The target is a short-chain dehydrogenase from Pseudomonadota.

Target sequence: MSDILNGKVVVVTGASSGIGRAIALRAAEHGARAVIVSDVTETPREGGEPAAEVIRALGVPALFVKADVSKRTENDALVAAACSR

Starting minibinder sequence: SDDVILINAGEGGFRFIDDDGAYVEAEYDEENDELTITASSEEILEQAAELYAEIYDIDDEDLIEEISEYTAVLRKVTLDDKTLLLFLQLFRKQ

Predicted structure:
Amino acid sequence: MSDILNGKVVVVTGASSGIGRAIALRAAEHGARAVIVSDVTETPREGGEPAAEVIRALGVPALFVKADVSKRTENDALVAAACSR
Amino acid sequence: SDDVILINAGEGGFRFIDDDGAYVEAEYDEENDELTITASSEEILEQAAELYAEIYDIDDEDLIEEISEYTAVLRKVTLDDKTLLLFLQLFRKQ
Repeated sequence: MSDILNGKVVVVTGASSGIGRAIALRAAEHGARAVIVSDVTETPREGGEPAAEVIRALGVPALFVKADVSKRTENDALVAAACSR
Repeated sequence: SDDVILINAGEGGFRFIDDDGAYVEAEYDEENDELTITASSEEILEQAAELYAEIYDIDDEDLIEEISEYTAVLRKVTLDDKTLLLFLQLFRKQ
């Protein structure tokens, strides 16, 4: 549709399932340079392909990073890793 | 690092915070079809209300309840592609 997120690296936590998964897919569709999908598991609760695989099929770089962001140190590490990209 | 958008998503909502501390939180009340938005500034909240009215093609005054300068309730909202588009556009403006 558009390049709303052109040039942005978008990190989504809770992103394997539900609204987080939908957000990650839409970010890829709207111009994100890359999408980092973070969750405690890669497997979507509702079934289907892992979000990172769907995003890569759209031609957008994507990476799954296992993290429990209820733990502050894992959330901070995820942000730091994304910033290095 | 200036080019990173972090979105924390959960079962009932999500939160965006940029590098400068600007933030938007959204919580969805499925029972009442209402979305509660909390923002770090009045300007961001006003932008959200404008996008809501535009994307949902509705009169905004009867369906928006300002609880404070930083919190509003949007009524007759479903958590669908329109809602996601609203927040993607809002995040870009930040």

Every structure and outcome here is computed, so the verdicts reflect predicted interfaces rather than measured affinities.

Round 1: Binder Ile5, in the first strand, packs against target Lys8 and forms backbone hydrogen bonds with Val9 and Val11. Binder Arg92, in the second helix, rests on target Ile4 and hydrogen-bonds to its backbone. What does Ile5Tyr/Arg92Asp do?

Prediction: The pair is predicted to be deleterious, so the starting design remains the incumbent, the best so far. Tyr5 keeps its predecessor's contacts and reaches target Leu5, but Asp92 only grazes target Ile4, and the helix loses packing on target Ala22 and Arg26. Either swap could be responsible.

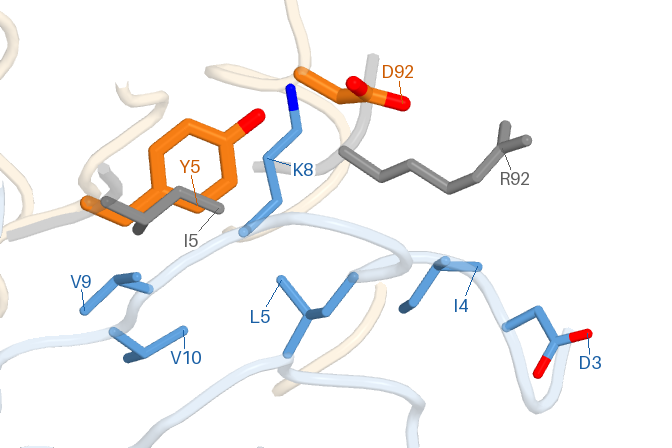
Ile5Tyr/Arg92Asp near target Ile4, Leu5 and Lys8, with old side chains gray, new ones orange and target residues blue. The close-ups each come from a single predicted structure, whose polar contacts are dashed; the description keeps to bonds found in a majority of the models.

Round 2: Binder Ile7, in the first strand, pairs with the backbone of target Val11 and Thr13 while its side chain meets Ile23. How does Ile7Thr fare?

Prediction: Predicted binding is sharply reduced, and the incumbent stays. No reliable pose emerges. Threonine keeps a branched shape but probably places a polar hydroxyl where the target favors hydrocarbon.

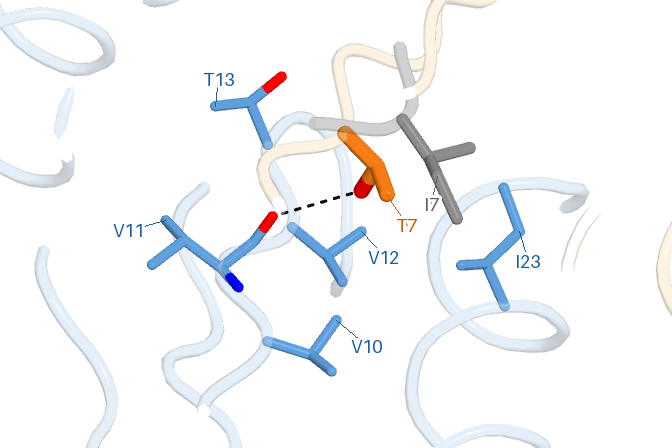
Ile7Thr beside target Val11, Val12, Thr13 and Ile23.

Round 3: Binder Phe14, in the second strand, and Leu84, in the second helix, both cover target Ile19 and Ile23, with Leu84 also reaching Ala22. Binder Arg92 holds target Ile4. What follows from Phe14Val/Leu84Ser/Arg92His?

Prediction: The trio is predicted to destabilize the complex greatly and is discarded. The binder cannot be placed with confidence. Shrinking two side chains over one hydrophobic patch is a plausible cause, though no swap is isolated.

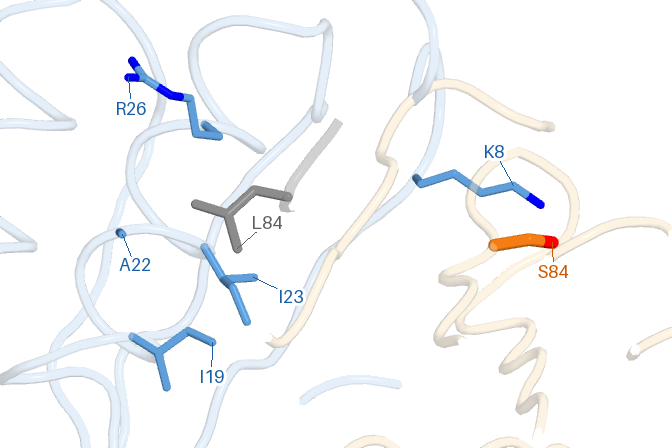
Leu84Ser, overlaid on the incumbent's pose, with target Ile19, Ala22 and Ile23.

Round 4: Binder Phe14 lies on target Ile19 and Ile23, and binder Leu88, in the second helix, on target Arg26 and His30. What is the effect of Phe14Tyr/Leu88Val?

Prediction: It is predicted to be strongly deleterious, leaving the incumbent in place. With no dependable pose, a buried tyrosine hydroxyl and valine's shorter reach are only possible explanations.

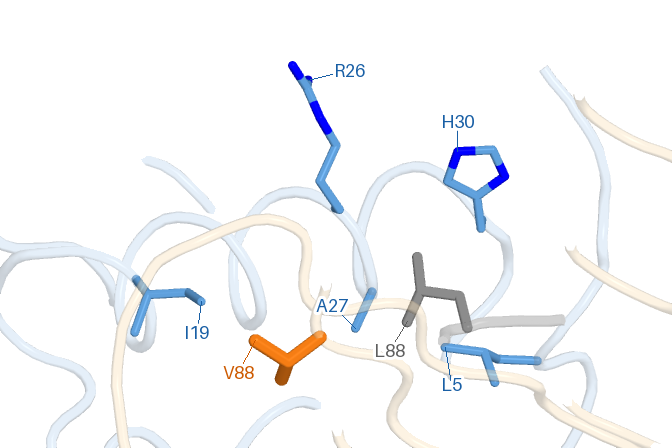
Leu88Val, overlaid on the incumbent's pose, with target Arg26, Ala27 and His30.

Round 5: Binder Asp2, in the opening loop, brushes target Lys8, while binder Glu25, in the third strand, has no lasting target contact. What does Asp2Pro/Glu25Thr change?

Prediction: Predicted binding is essentially unchanged, and the swaps are not kept. Neither new residue engages the target, which probably explains the result. Binder Asp3 gains a salt bridge to target Lys8 and binder Leu88 reaches target Leu5, without evident benefit.

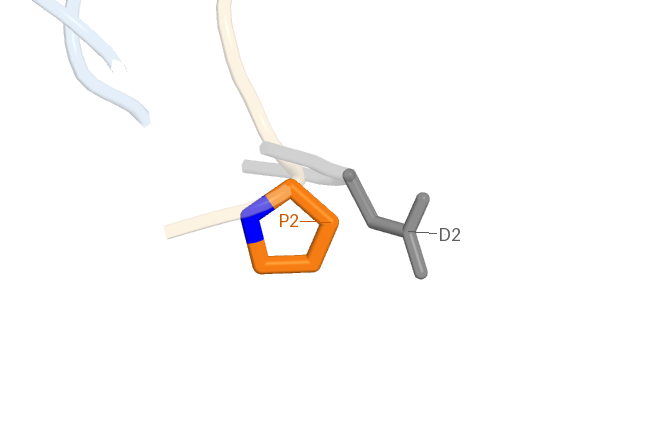
Asp2Pro, with no target residue near enough to draw.

Round 6: Binder Ile5 meets target Lys8, its strand neighbor Leu6 packs against target Val11, and binder Phe14 covers target Ile19 and Ile23. How does Ile5Phe/Leu6Lys/Phe14Gln compare?

Prediction: Predicted binding is greatly reduced, and the incumbent holds. No trustworthy structure results. Polar glutamine may suit the two target isoleucines poorly, but the other swaps could contribute.

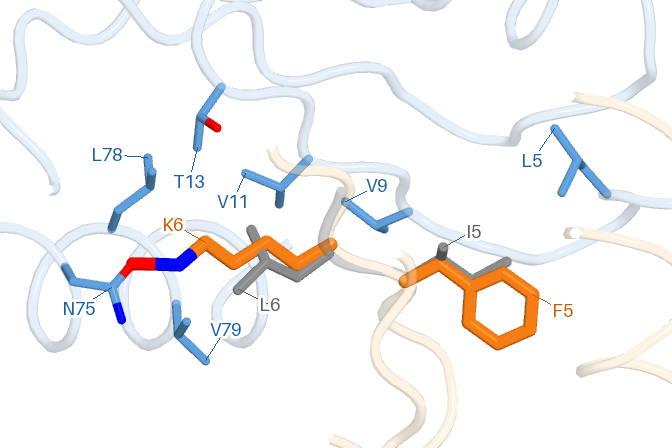
Ile5Phe/Leu6Lys near target Leu5, Val9, Val11 and Val79.

Round 7: Binder Asp81, in the second helix, lies against target Arg26 and forms a salt bridge with it. What happens with Asp81His?

Prediction: The swap is predicted to destabilize the complex and is dropped. His81 hardly reaches the arginine, and binder Leu88 loses target Arg26 and His30. The negative charge probably helps hold the helix against the target.

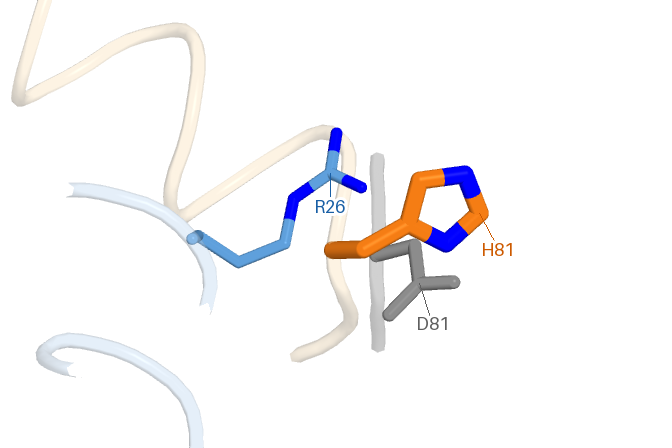
Asp81His beside target Arg26.

Round 8: Binder Leu84 sits on target Ile19, Ala22 and Ile23, and binder Arg92 on target Ile4. How does Leu84Met/Arg92Gln perform?

Prediction: Predicted binding is reduced, so the incumbent stays. Gln92 preserves both the packing and the hydrogen bond, but Met84 loses target Ala22, and binder Leu88 loses target Arg26 and His30. Flexible methionine may seat the helix less well than leucine, although it is not tested alone.

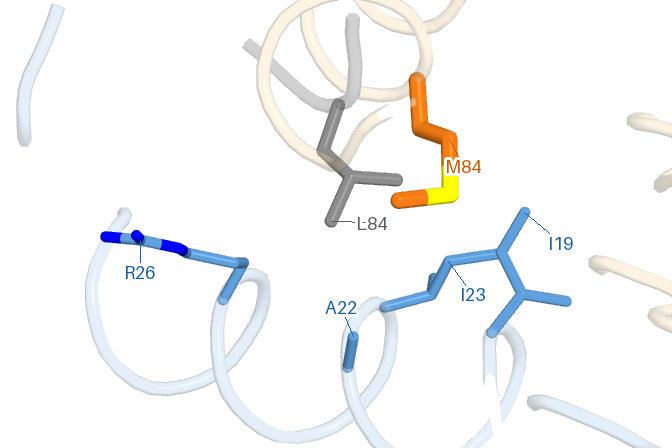
Leu84Met among target Ile19, Ala22, Ile23 and Arg26.

Round 9: In the binder's opening loop, Ser1 touches target Cys83, while Asp3 pairs with the backbone of target Val9 and forms a salt bridge with target Arg33. What comes of Ser1Val/Asp3Trp?

Prediction: The pair is predicted to be highly deleterious and is set aside. Its placement is uncertain, but lost charge or added bulk could disturb the start of the strand pairing.

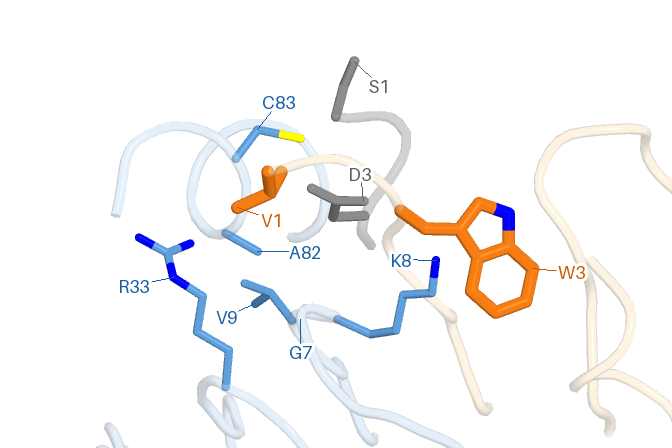
Ser1Val/Asp3Trp near target Val9, Arg33 and Cys83.

Round 10: Binder Ile5 and Leu6 rest their side chains on target Lys8 and Val11, respectively. What does Ile5Tyr/Leu6Val do?

Prediction: It is predicted to destabilize the complex, and the incumbent remains. Tyr5 again reaches target Leu5, Val6 only skims target Val11 and Val79, and binder Leu88 loses target Arg26 and His30. Thinner packing at position 6, or a ring that shifts the helix, may be the cost.

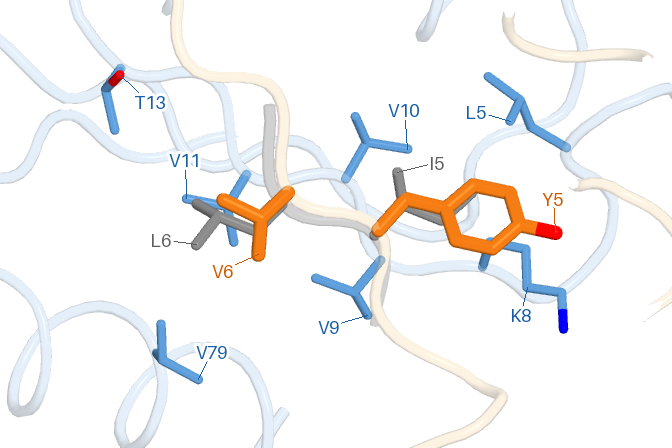
Ile5Tyr/Leu6Val with target Leu5, Lys8, Val11 and Val79.

Round 11: Binder Asp3 bridges to target Arg33, binder Ile5 meets target Lys8, and binder Leu88 lies on target Arg26 and His30. How does Asp3Arg/Ile5Glu/Leu88Met fare?

Prediction: Predicted binding is severely reduced, and none of the swaps is kept. No convincing pose is found. Repulsion between Arg3 and target Arg33 is one possible cause, and a partly buried Glu5 is another.

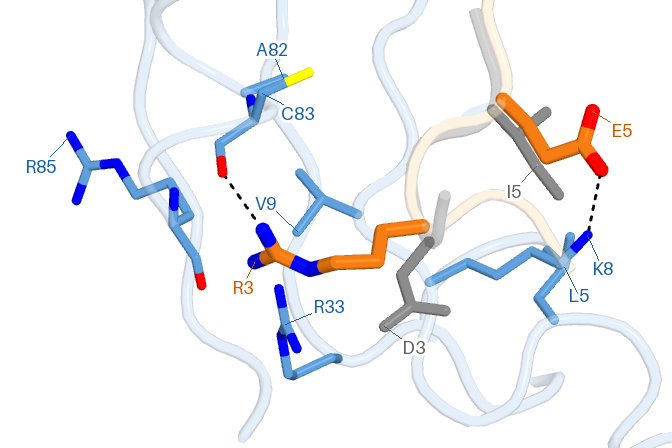
Asp3Arg/Ile5Glu near target Leu5, Lys8 and Arg33.

Round 12: Binder Ile5 packs against target Lys8 and pairs with the backbone of target Val9 and Val11. What does Ile5Phe do alone?

Prediction: This swap is predicted to be deleterious, so the starting design is still the incumbent. Phe5 keeps the backbone bonds but trades target Lys8 for target Leu5. Together with the tyrosine rounds, this suggests that an aromatic ring fits poorly here.

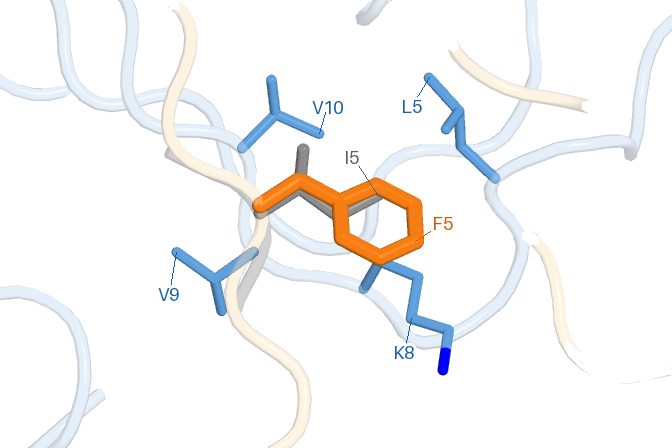
Ile5Phe beside target Leu5, Lys8 and Val9.

Round 13: Binder Leu6 rests on target Val11, while binder Ile7 meets target Ile23 and pairs with target Val11 and Thr13. What is the effect of Leu6Arg/Ile7Val?

Prediction: The pair is predicted to stabilize the complex, and this design becomes the incumbent. Arg6 forms a salt bridge with target Asp76. Val7 retains the old contacts and adds target Val12, while binder Val4 shifts from target Ala82 to Val79. Either swap may supply the gain. Valine resembles threonine in shape, which supports the idea that polarity is the trouble in round 2.

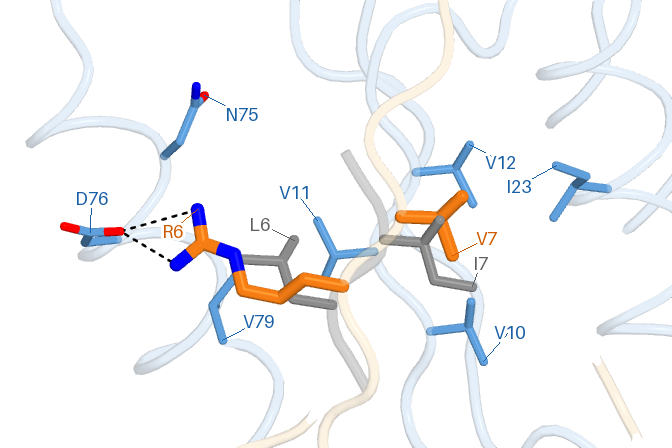
Leu6Arg/Ile7Val with target Val11, Val12, Ile23 and Asp76.

Round 14: Binder Ile5 touches target Lys8, binder Asn8 in the same strand hydrogen-bonds to target Thr13, and binder Arg92 now simply packs against target Ile4. What follows from Ile5Leu/Asn8Asp/Arg92Ala?

Prediction: Predicted binding is improved, and all three swaps carry forward. Binder Leu5 keeps the backbone pairing without packing on target Lys8, Asp8 keeps the hydrogen bond, and Ala92 still meets target Ile4. Binder Val4 loses target Val79. These contacts do not explain the gain.

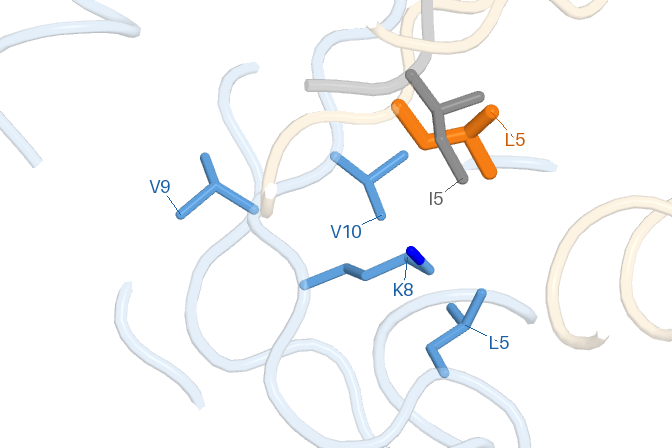
Ile5Leu beside target Leu5, Lys8, Val9 and Val10.

Round 15: Binder Phe14 covers target Ile19 and Ile23, whereas binder Leu85, in the second helix, only grazes target Ile4 and His30. How does Phe14Val/Leu85Tyr compare?

Prediction: The combination is predicted to be deleterious and is dropped. Tyr85 packs against target His30, but binder Leu88 loses that contact, and Val14 scarcely reaches target Ile23. Valine is probably too small to cover the hydrophobic patch, though tyrosine may share the blame.

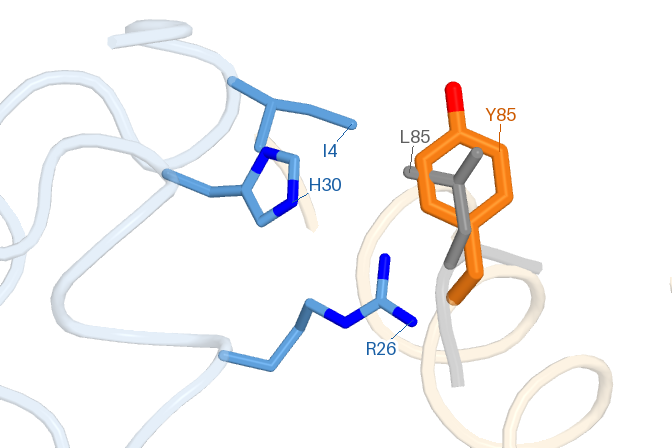
Leu85Tyr near target Ile4, Arg26 and His30.

Round 16: Binder Phe91, late in the second helix, makes only glancing contact with target Lys8. What happens with Phe91Met?

Prediction: The swap is predicted to be beneficial and joins the incumbent. Met91 has no persistent target contact, yet binder Leu84 gains target Arg26, binder Leu85 gains target His30, and binder Leu88 moves from target His30 to Ala27. Removing the ring may let the helix settle better.

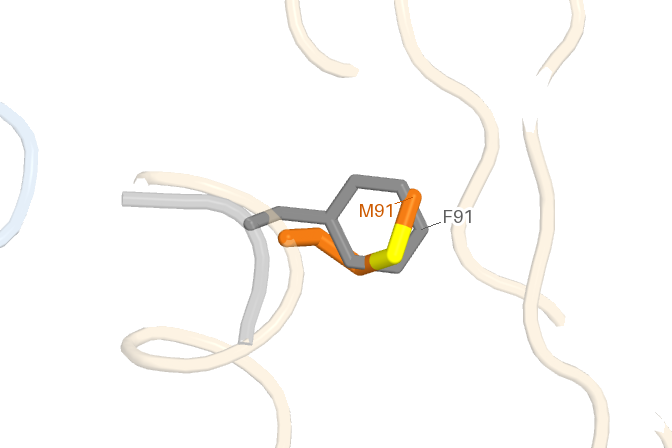
Phe91Met, with no target residue near enough to draw.

Round 17: Binder Asp2 now makes a backbone hydrogen bond to target Lys8, and binder Leu5 pairs with target Val9 and Val11. What does Asp2Tyr/Leu5Ala change?

Prediction: Predicted binding is reduced, and the incumbent stands. Tyr2 reaches target Val9, Asp76 and Val79, and Ala5 keeps the pairing. However, binder Phe16 and Leu84 both lose target Ile23. New contacts at the edge apparently fail to repay looser packing at the center.

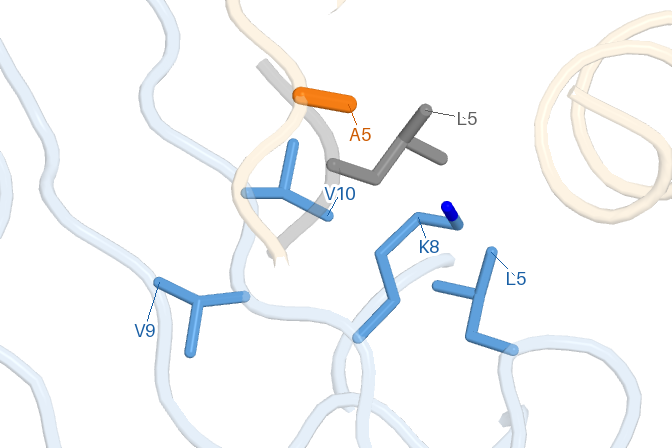
Leu5Ala beside target Leu5, Lys8, Val9 and Val10.

Round 18: Binder Arg6 now only brushes target Val11 and Asn75. Binder Leu84 covers target Ile19, Ala22, Ile23 and Arg26, and binder Leu88 meets target Leu5, Arg26 and Ala27. How does Arg6Tyr/Leu84Ile/Leu88Ile perform?

Prediction: The trio is predicted to destabilize the complex severely and is rejected. No reliable pose shows why. Isoleucine branches closer to the backbone than leucine and may fit this helix face poorly, but Tyr6 could also matter.

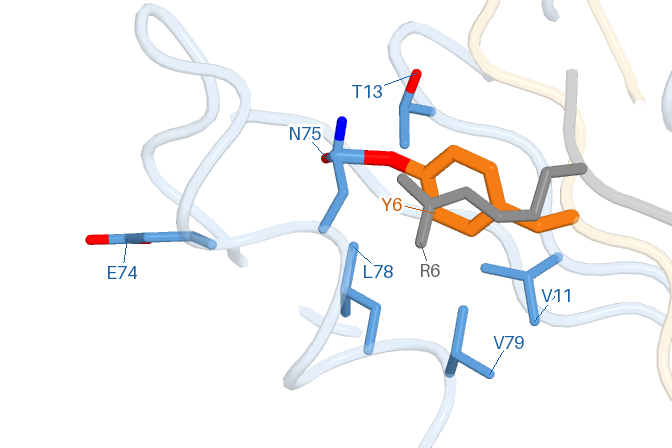
Arg6Tyr near target Val11, Asn75, Leu78 and Val79.

Round 19: Binder Val4, in the first strand, packs against target Ala82, and binder Leu85 against target His30. What comes of Val4Ile/Leu85Asp?

Prediction: Predicted binding is improved, giving a new incumbent. Ile4 reaches target Cys83 as well as Ala82. Asp85 keeps the packing on target His30, hydrogen-bonds to it and forms a salt bridge with target Arg26. Binder Arg6 gains a hydrogen bond to target Asn75, while binder Leu88 loses target Leu5. Both fuller packing and matched charge plausibly help.

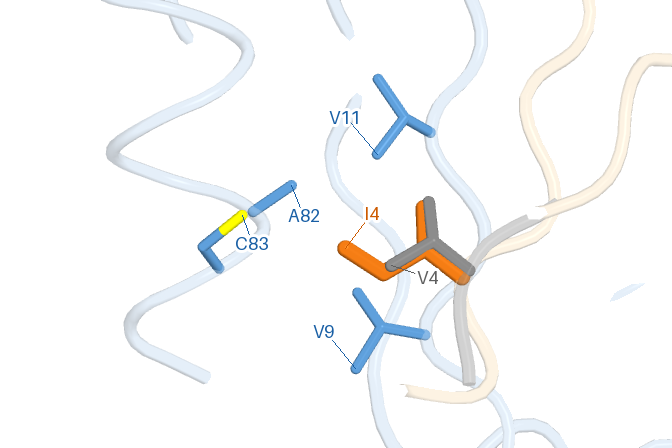
Val4Ile with target Val9, Val11, Ala82 and Cys83.

The best design overall carries Val4Ile/Ile5Leu/Leu6Arg/Ile7Val/Asn8Asp/Leu85Asp/Phe91Met/Arg92Ala. Its interface is modelled with confidence, and its predicted binding is greatly improved over the start.

Final sequence: SDDILRVDAGEGGFRFIDDDGAYVEAEYDEENDELTITASSEEILEQAAELYAEIYDIDDEDLIEEISEYTAVLRKVTLDDKTLDLFLQLMAKQ

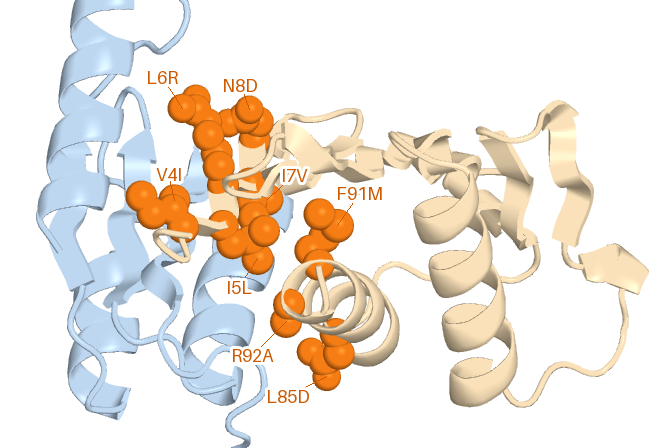
The final complex, with the target pale blue, the binder pale orange and side chains that differ from the start as orange spheres.

The predictions favor a binder whose residues 3, 5, 7 and 9 pair backbone to backbone with target Val9, Val11 and Thr13. Along this stretch they favor aliphatic side chains, with Ile4, Leu5 and Val7 in the best binder, while its polar Arg6 and Asp8 hydrogen-bond to target Asn75 and Thr13. The hydrophobic patch at target Ile19 and Ile23 is best covered by binder Phe14 and Leu84, supported by Phe16 and Leu79. Around target Arg26 and His30, the favored arrangement is acidic binder Asp81 and Asp85 beside Leu88. Binder position 91 does better with methionine than phenylalanine, and alanine suffices at 92.

Single swaps argue against an aromatic ring at binder position 5, a polar group at 7 and loss of the acid at 81. With less certainty, because the swaps come in combinations, the predictions also disfavor replacing binder Asp3, Phe14, Leu84 or Leu88.